# Substitutions in a minibinder against a bacterial putative restriction endonuclease domain-containing protein

Target sequence: MQWSDVISDPSLGNLPYNIELDARGKILMSPASNRHAIQQARLVRLLVEWLDTGEIASECSIGTHQGVKVTDVAWMSTAFLGRHGDTTPYPQAPELCIEILSP

Starting binder: SSKRAYLQIKNADGEFKSYVFDADTEELTSEPSDVKSEEEQFFEGSEGVMYISVSEDFPEETIVKLLSALFKNGLLFDDDDSNRPVIVIKIV

Structure prediction before any mutation:
């Protein structure tokens, strides 16, 4: 399965799970909690106030040799955005990526 | 103060170096890299771990400011929990 199949499937977009792909293209699902969502939103707010340039994304998809990873929060420089444009997933990790492991 | 965060920073060569961030002094100090604490075993997939990836040209002083901002916004420690959060920073 490719990431384009995942993001185009409406049955996957409404699930209360975080979705990734492994190196073999299998769907990985993990439960999403409201506490994690609140922590993620607070982190986004912090970074938007703190970093003057570039862009902040929540749930940023990144293609790796290990599959497609979805980072909780990412900051991309203007140069990074210039290189990768409107691609999904990004073929390279942004300059700052943060994963929040929740209880 | 007893508020300390344990960090591992993976450089571009794949080597981990260990640090301690002291939230009261806002200082980052290195620890011997050949000593793994019980918190390092706790880090691997454990609750309270935050994985941070930064590019290699991301300045160290910016990392310290990030840790301080996380602390001030209640995203770094749980004041009512005896467990200390641990942070893995990966330089890519």
């Amino acid at each position: 399965m490719q990431w384009s199949d995942v993001i185009s499937d409406p049955s996957l977009g409404n699930l209360p799970y975080n979705i990734e792909l492994d190196a073999r293209g299998k769907i990985l699902m993990s439960p999403a909690s409201n506490r994690h969502a609140i922590q993620q939103a607070r982190l986004v707010r912090l970074l938007v106030e703190w970093l003057d340039t570039g862009e902040i994304a929540s749930e940023c998809s990144i293609g790796t040799h290990q599959g497609v990873k979805v980072t909780d929060v990412a900051w991309m420089s203007t140069a990074f955005l210039g290189r990768h444009g409107d691609t999904t997933p990004y073929p390279q990790a942004p300059e700052l990526c943060i994963e929040i492991l929740s209880p | 103060s007893s508020k300390r965060a344990y960090l591992q920073i993976k450089n571009a060569d794949g080597e981990f170096k260990s640090y301690v961030f002291d939230a009261d002094t806002e200082e980052l100090t290195s620890e011997p890299s050949d000593v793994k604490s019980e918190e390092e075993q706790f880090f691997e997939g454990s609750e309270g771990v935050m994985y941070i990836s930064v590019s290699e040209d991301f300045p160290e002083e910016t990392i310290v400011k990030l840790l301080s901002a996380l602390f001030k916004n209640g995203l770094l420690f749980d004041d009512d929990d005896s467990n200390r959060p641990v942070i893995v920073i990966k330089i890519v």

The structures and outcomes described here are a model's predictions, plausible but untested by experiment.

## E47Q/I52E

This mutant ranks lower than the starting design, and the model cannot place it reliably. Originally, binder loop residue E47 rests against target P103, and I52, in binder strand 4, meets target I98. A charged glutamate suits that nonpolar neighbour poorly, making I52E the likelier culprit, though the substitutions are not separated.

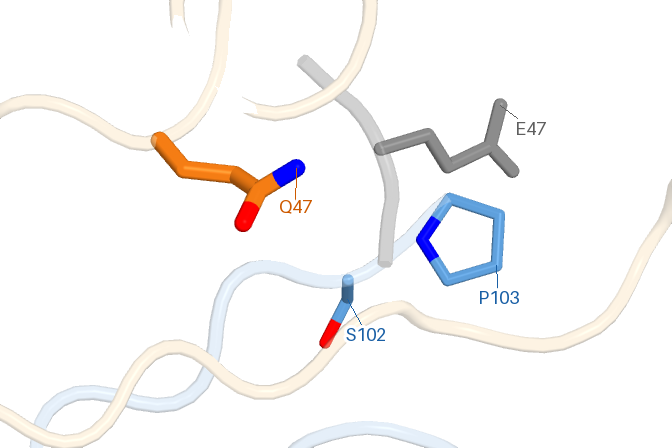
E47Q near target S102 and P103, overlaid on the earlier pose, with the old side chain gray, the new one orange and target residues blue. These views use one predicted model apiece and draw its polar contacts as dashes; the text follows the consensus of the predictions, so the two can differ.

## L66Q

Predicted binding is reduced. In the starting design, L66 of binder helix 2 lies against target W50; with glutamine there, no dependable pose emerges. A polar amide probably makes a poor replacement for leucine beside the broad tryptophan ring.

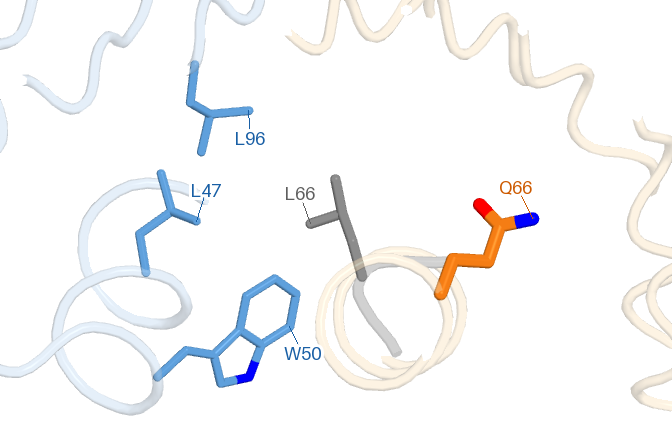
L66Q with target L47, W50 and L96.

## V49I/S55R/L66Y

The triple mutant scores below the starting design, still the incumbent, and its placement is uncertain. Binder V49 and S55, both in strand 4, originally form backbone hydrogen bonds with target L101 and E95, respectively, while binder L66 touches target W50. All the replacements are larger, so crowding is plausible. Any attraction between the new arginine and target E95 is not enough to rescue the combination.

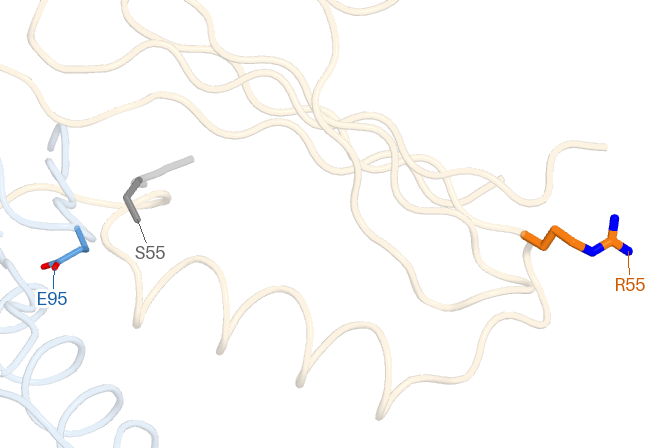
S55R beside target E95, overlaid on the earlier pose.

## V49G

V49G is predicted to strengthen binding and becomes the incumbent. Glycine gives up valine's side-chain contact with target L101 but keeps the backbone hydrogen bond to it. The lost contact is evidently dispensable, and a smaller, more flexible residue may let the binder strand settle more easily against the target's.

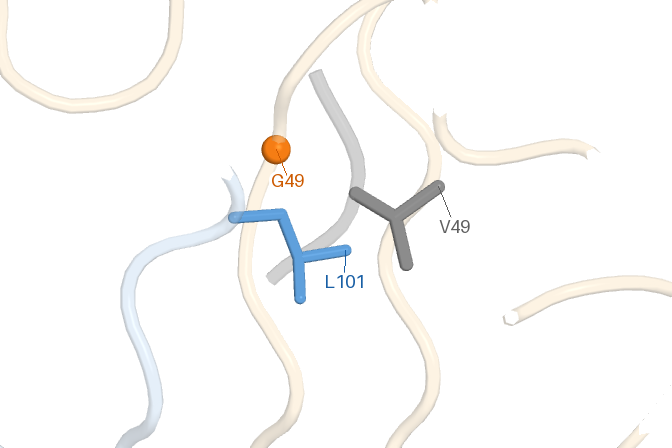
V49G beside target L101.

## F43A

The mutant ranks lower than the V49G incumbent. Neither phenylalanine nor alanine at this position in binder helix 1 makes a lasting contact with the target, so the contacts do not explain the loss. The ring may support the binder's own fold.

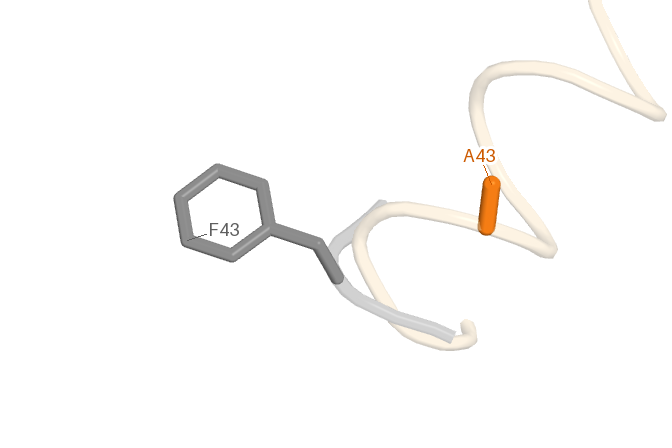
F43A, with the old binder overlaid on the new pose and no target residue near enough to draw.

## Y51K/A69L

By the model, this mutant is more likely to bind, and both substitutions join the incumbent. In binder helix 2, A69 touches target L46, whereas leucine reaches target W50 as well; binder L66 also gains contact with target I98. In strand 4, K51 keeps tyrosine's backbone hydrogen bond to target E99 and now leans on target L101, although its charge comes near the like charge of target K69. Fuller nonpolar packing is an attractive explanation, but neither substitution is tested alone.

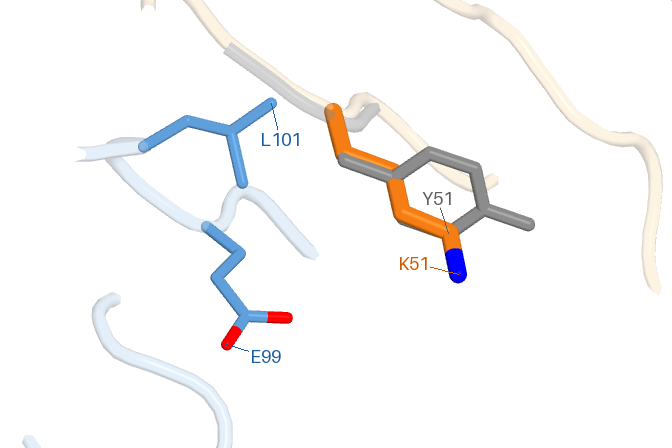
Y51K with target E99 and L101.

## S55G/L75I

This pair is predicted to weaken binding. Binder G55 retains the backbone hydrogen bond to target E95 but loses serine's packing against that residue. In the loop after helix 2, the switch from L75 to isoleucine trades target L43 for target R42 and L46. Either a looser strand or the poorer fit of a differently branched side chain could be responsible.

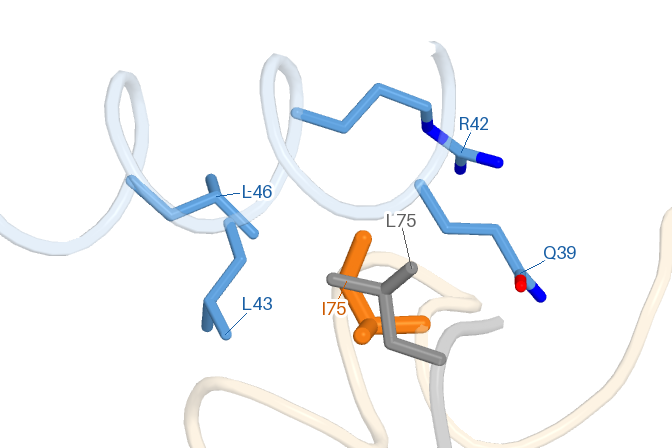
L75I among target Q39, R42, L43 and L46.

## I52A/K65R

The mutant scores far below the incumbent. Binder A52 loses isoleucine's contact with target I98, and R65 in helix 2 only grazes target W50, which lysine lay against.

The pose shifts, and binder G49, K51 and S53 lose their backbone hydrogen bonds to target L101, E99 and C97. Binder V86 pairs with target L101 instead, binder I87 covers target I98, and binder D57 comes near the like charge of target E95. This suggests that I52 holds strand 4 in place, although K65R may contribute.

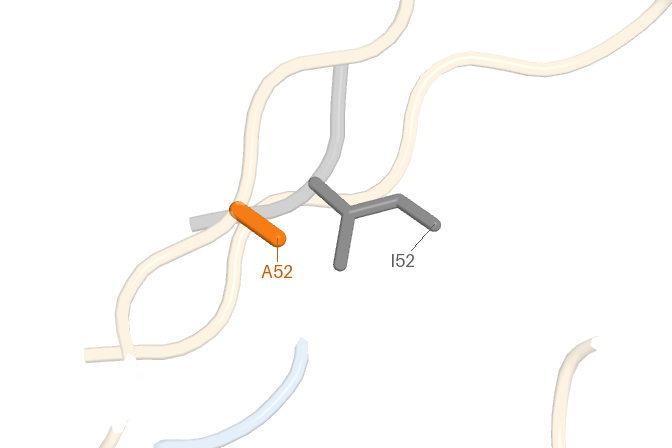
I52A, with the old binder overlaid on the new pose and no target residue within drawing range.

## S46A/F58Y

Predicted binding is reduced with these loop substitutions. Binder S46 has no persistent target contact, and alanine merely brushes target P103. Binder Y58 keeps phenylalanine's contacts with target W75 and L96 and adds target E95. Its hydroxyl may be unwelcome in a largely nonpolar site, but the contacts offer no clear cause.

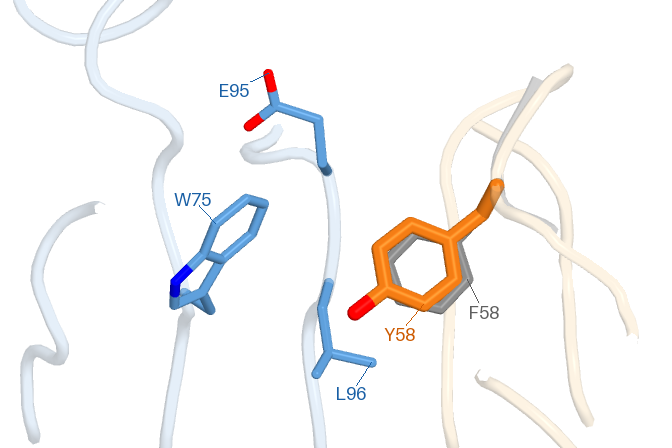
F58Y with target W75, E95 and L96.

## G49Y/N73Y

The double tyrosine mutant ranks lower than the incumbent. Binder Y49 keeps the backbone bond to target L101 and adds a hydrogen bond to target Q39. In helix 2, Y73 stays against target L46 but exchanges N73's backbone hydrogen bond to target R42 for a hydrogen bond to target E49. Binder L66 also loses target I98. The bulky rings may disturb the fit by more than their new bonds repay.

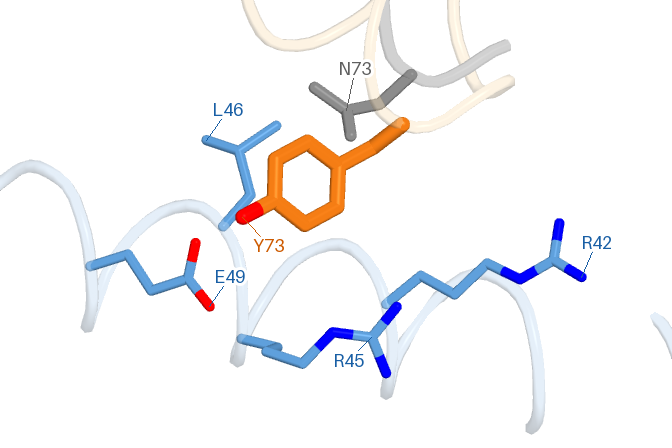
N73Y with target R42, R45, L46 and E49.

## M50F

Predicted binding is essentially unchanged, and the incumbent keeps M50. This strand 4 methionine touches target I98, whereas phenylalanine meets target I100. Binder K51 gains packing against target E99, while binder L75 loses target L43. The result looks like an even trade, with either hydrophobic side chain suiting the target's isoleucines.

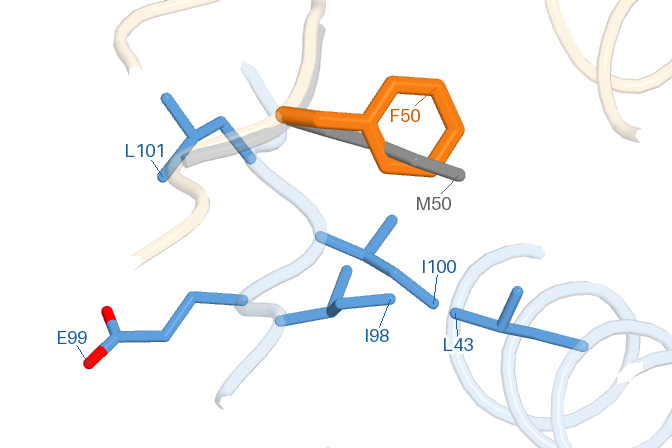
M50F with target L43, I98, E99, I100 and L101.

## G48W/M50K/S53W

This mutant is far less likely to bind, by the model, which finds no trustworthy pose. In the incumbent, binder loop residue G48 skims target L101 and P103, M50 meets target I98, and S53 bonds to the backbone of target C97. Tryptophans replacing such small residues could obstruct strand pairing, and lysine brings charge to a nonpolar site. Their separate effects are unknown.

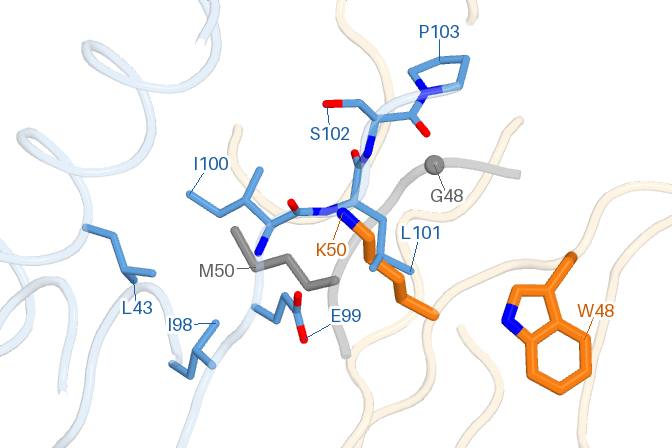
M50K and G48W, overlaid on the earlier pose, with target L43 and I98 through P103.

## T62M/K65E/R84L

Predicted binding is improved, and the triple mutant becomes the incumbent. In binder helix 2, M62 and E65 both keep their predecessors' contact with target W50, and E65 adds a hydrogen bond to it. Methionine offers the ring a longer nonpolar surface, and glutamate can accept a bond from the indole NH. Binder loop position 84 has no stable target contact before or after, and binder L75 loses target L43. A better fit around W50 is the likely benefit, though no substitution is isolated.

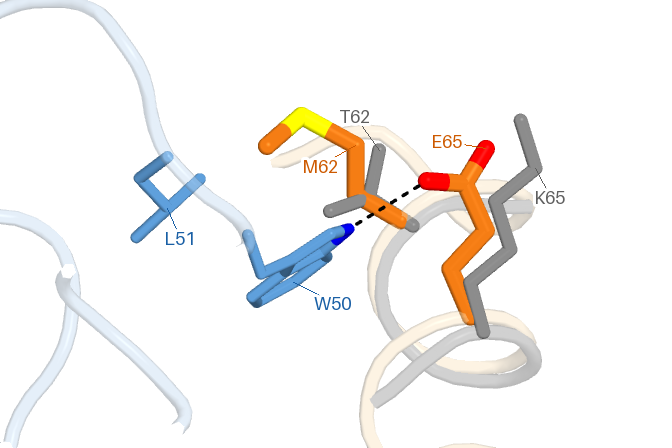
T62M and K65E with target W50 and L51.

## D34E/M50F

The mutant scores above the incumbent, so both substitutions are carried forward. Binder F50 again meets target I100 where methionine met I98, and binder F58 regains contact with target L96. Binder loop position 34 makes no lasting target contact as either aspartate or glutamate. Since M50F alone was neutral earlier, the gain may reflect the remodelled helix 2, an indirect effect of D34E, or both.

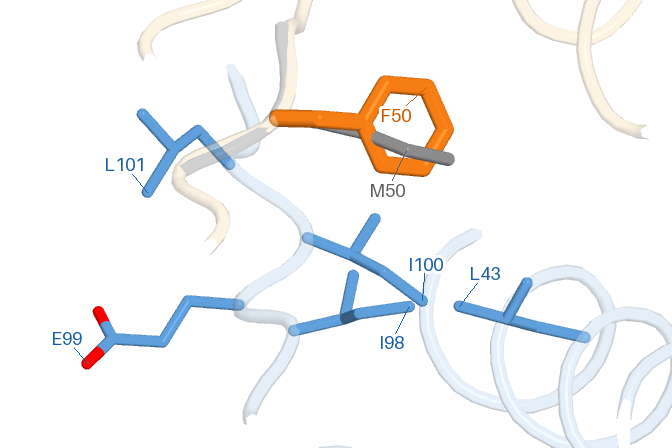
M50F with target L43 and I98 through L101.

## N73S

N73S is predicted to weaken binding. Like asparagine, serine at this helix 2 position touches target L46, and it restores a backbone hydrogen bond to target R42 that the incumbent lacks. The contacts therefore leave the loss unexplained; asparagine may simply fit the space better.

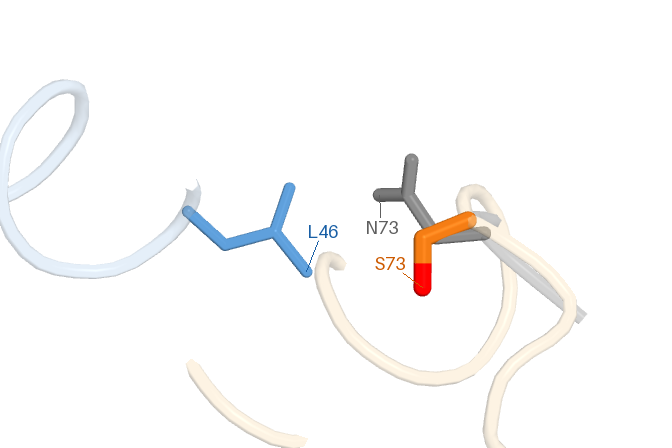
N73S beside target L46.

## I52A/S55K/D79N

The mutant ranks far lower than the incumbent and cannot be positioned with confidence. It shortens binder I52, which touches target I98, and enlarges S55, which lies against target E95 and bonds to its backbone. It also neutralizes binder loop residue D79, which forms a salt bridge with target R35. Any of these could hurt, although I52A is shared with the earlier mutant that changed pose.

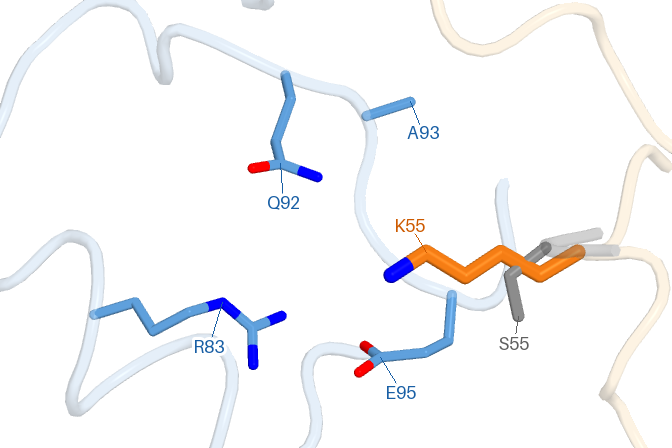
S55K near target R83, Q92, A93 and E95.

## The resulting design

The best design is the incumbent formed by adding D34E/M50F. It carries D34E/V49G/M50F/Y51K/T62M/K65E/A69L/R84L, ranks far higher than the start and has a confidently predicted interface.

Final binder: SSKRAYLQIKNADGEFKSYVFDADTEELTSEPSEVKSEEEQFFEGSEGGFKISVSEDFPEEMIVELLSLLFKNGLLFDDDDSNLPVIVIKIV

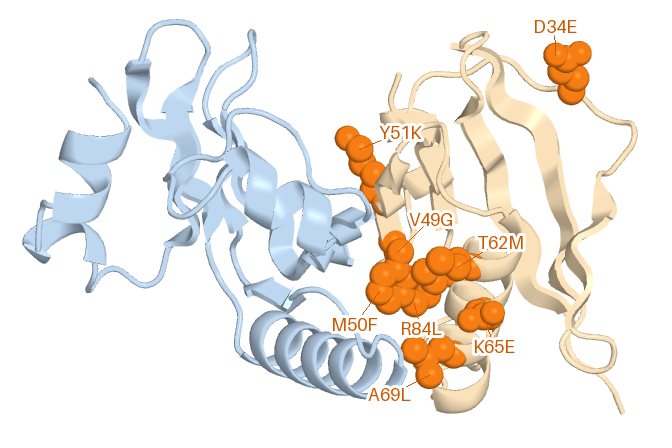
The final complex, with the target pale blue, the binder pale orange and side chains that differ from the start as orange spheres.

## What the predictions favor

The model favors a binder strand paired with the target's edge, with binder positions 49, 51, 53 and 55 bonding to the backbones of target L101, E99, C97 and E95. Glycine is preferred at 49, lysine is accommodated at 51, and serine persists at 53 and 55. Between them, hydrophobic side chains suit the target's isoleucines: methionine or phenylalanine at 50, and isoleucine at 52. Every mutant that replaces I52 ranks lower, though each carries other substitutions.

Binder helix 2 covers the target's nonpolar patch. M62, L66 and L69 gather around target W50, with E65 supplying a hydrogen bond; L66 also reaches target L96 and I98, and L69 reaches target L46. Asparagine is preferred to serine at 73, also beside target L46.

At the margins, the predictions favor keeping binder F58 against target W75 and L96, L75 against target R42, and an acidic D79 opposite target R35. Binder F43, which touches target L101 in the final model, is also worth retaining.

The changes to avoid, by these predictions, are polar or charged side chains at binder positions 50, 52 and 66, a truncated side chain at 52, and added bulk at 48, 49, 53 or 55. Most of these warnings rest on combined substitutions. An extra hydrogen bond alone is no guarantee of better predicted binding.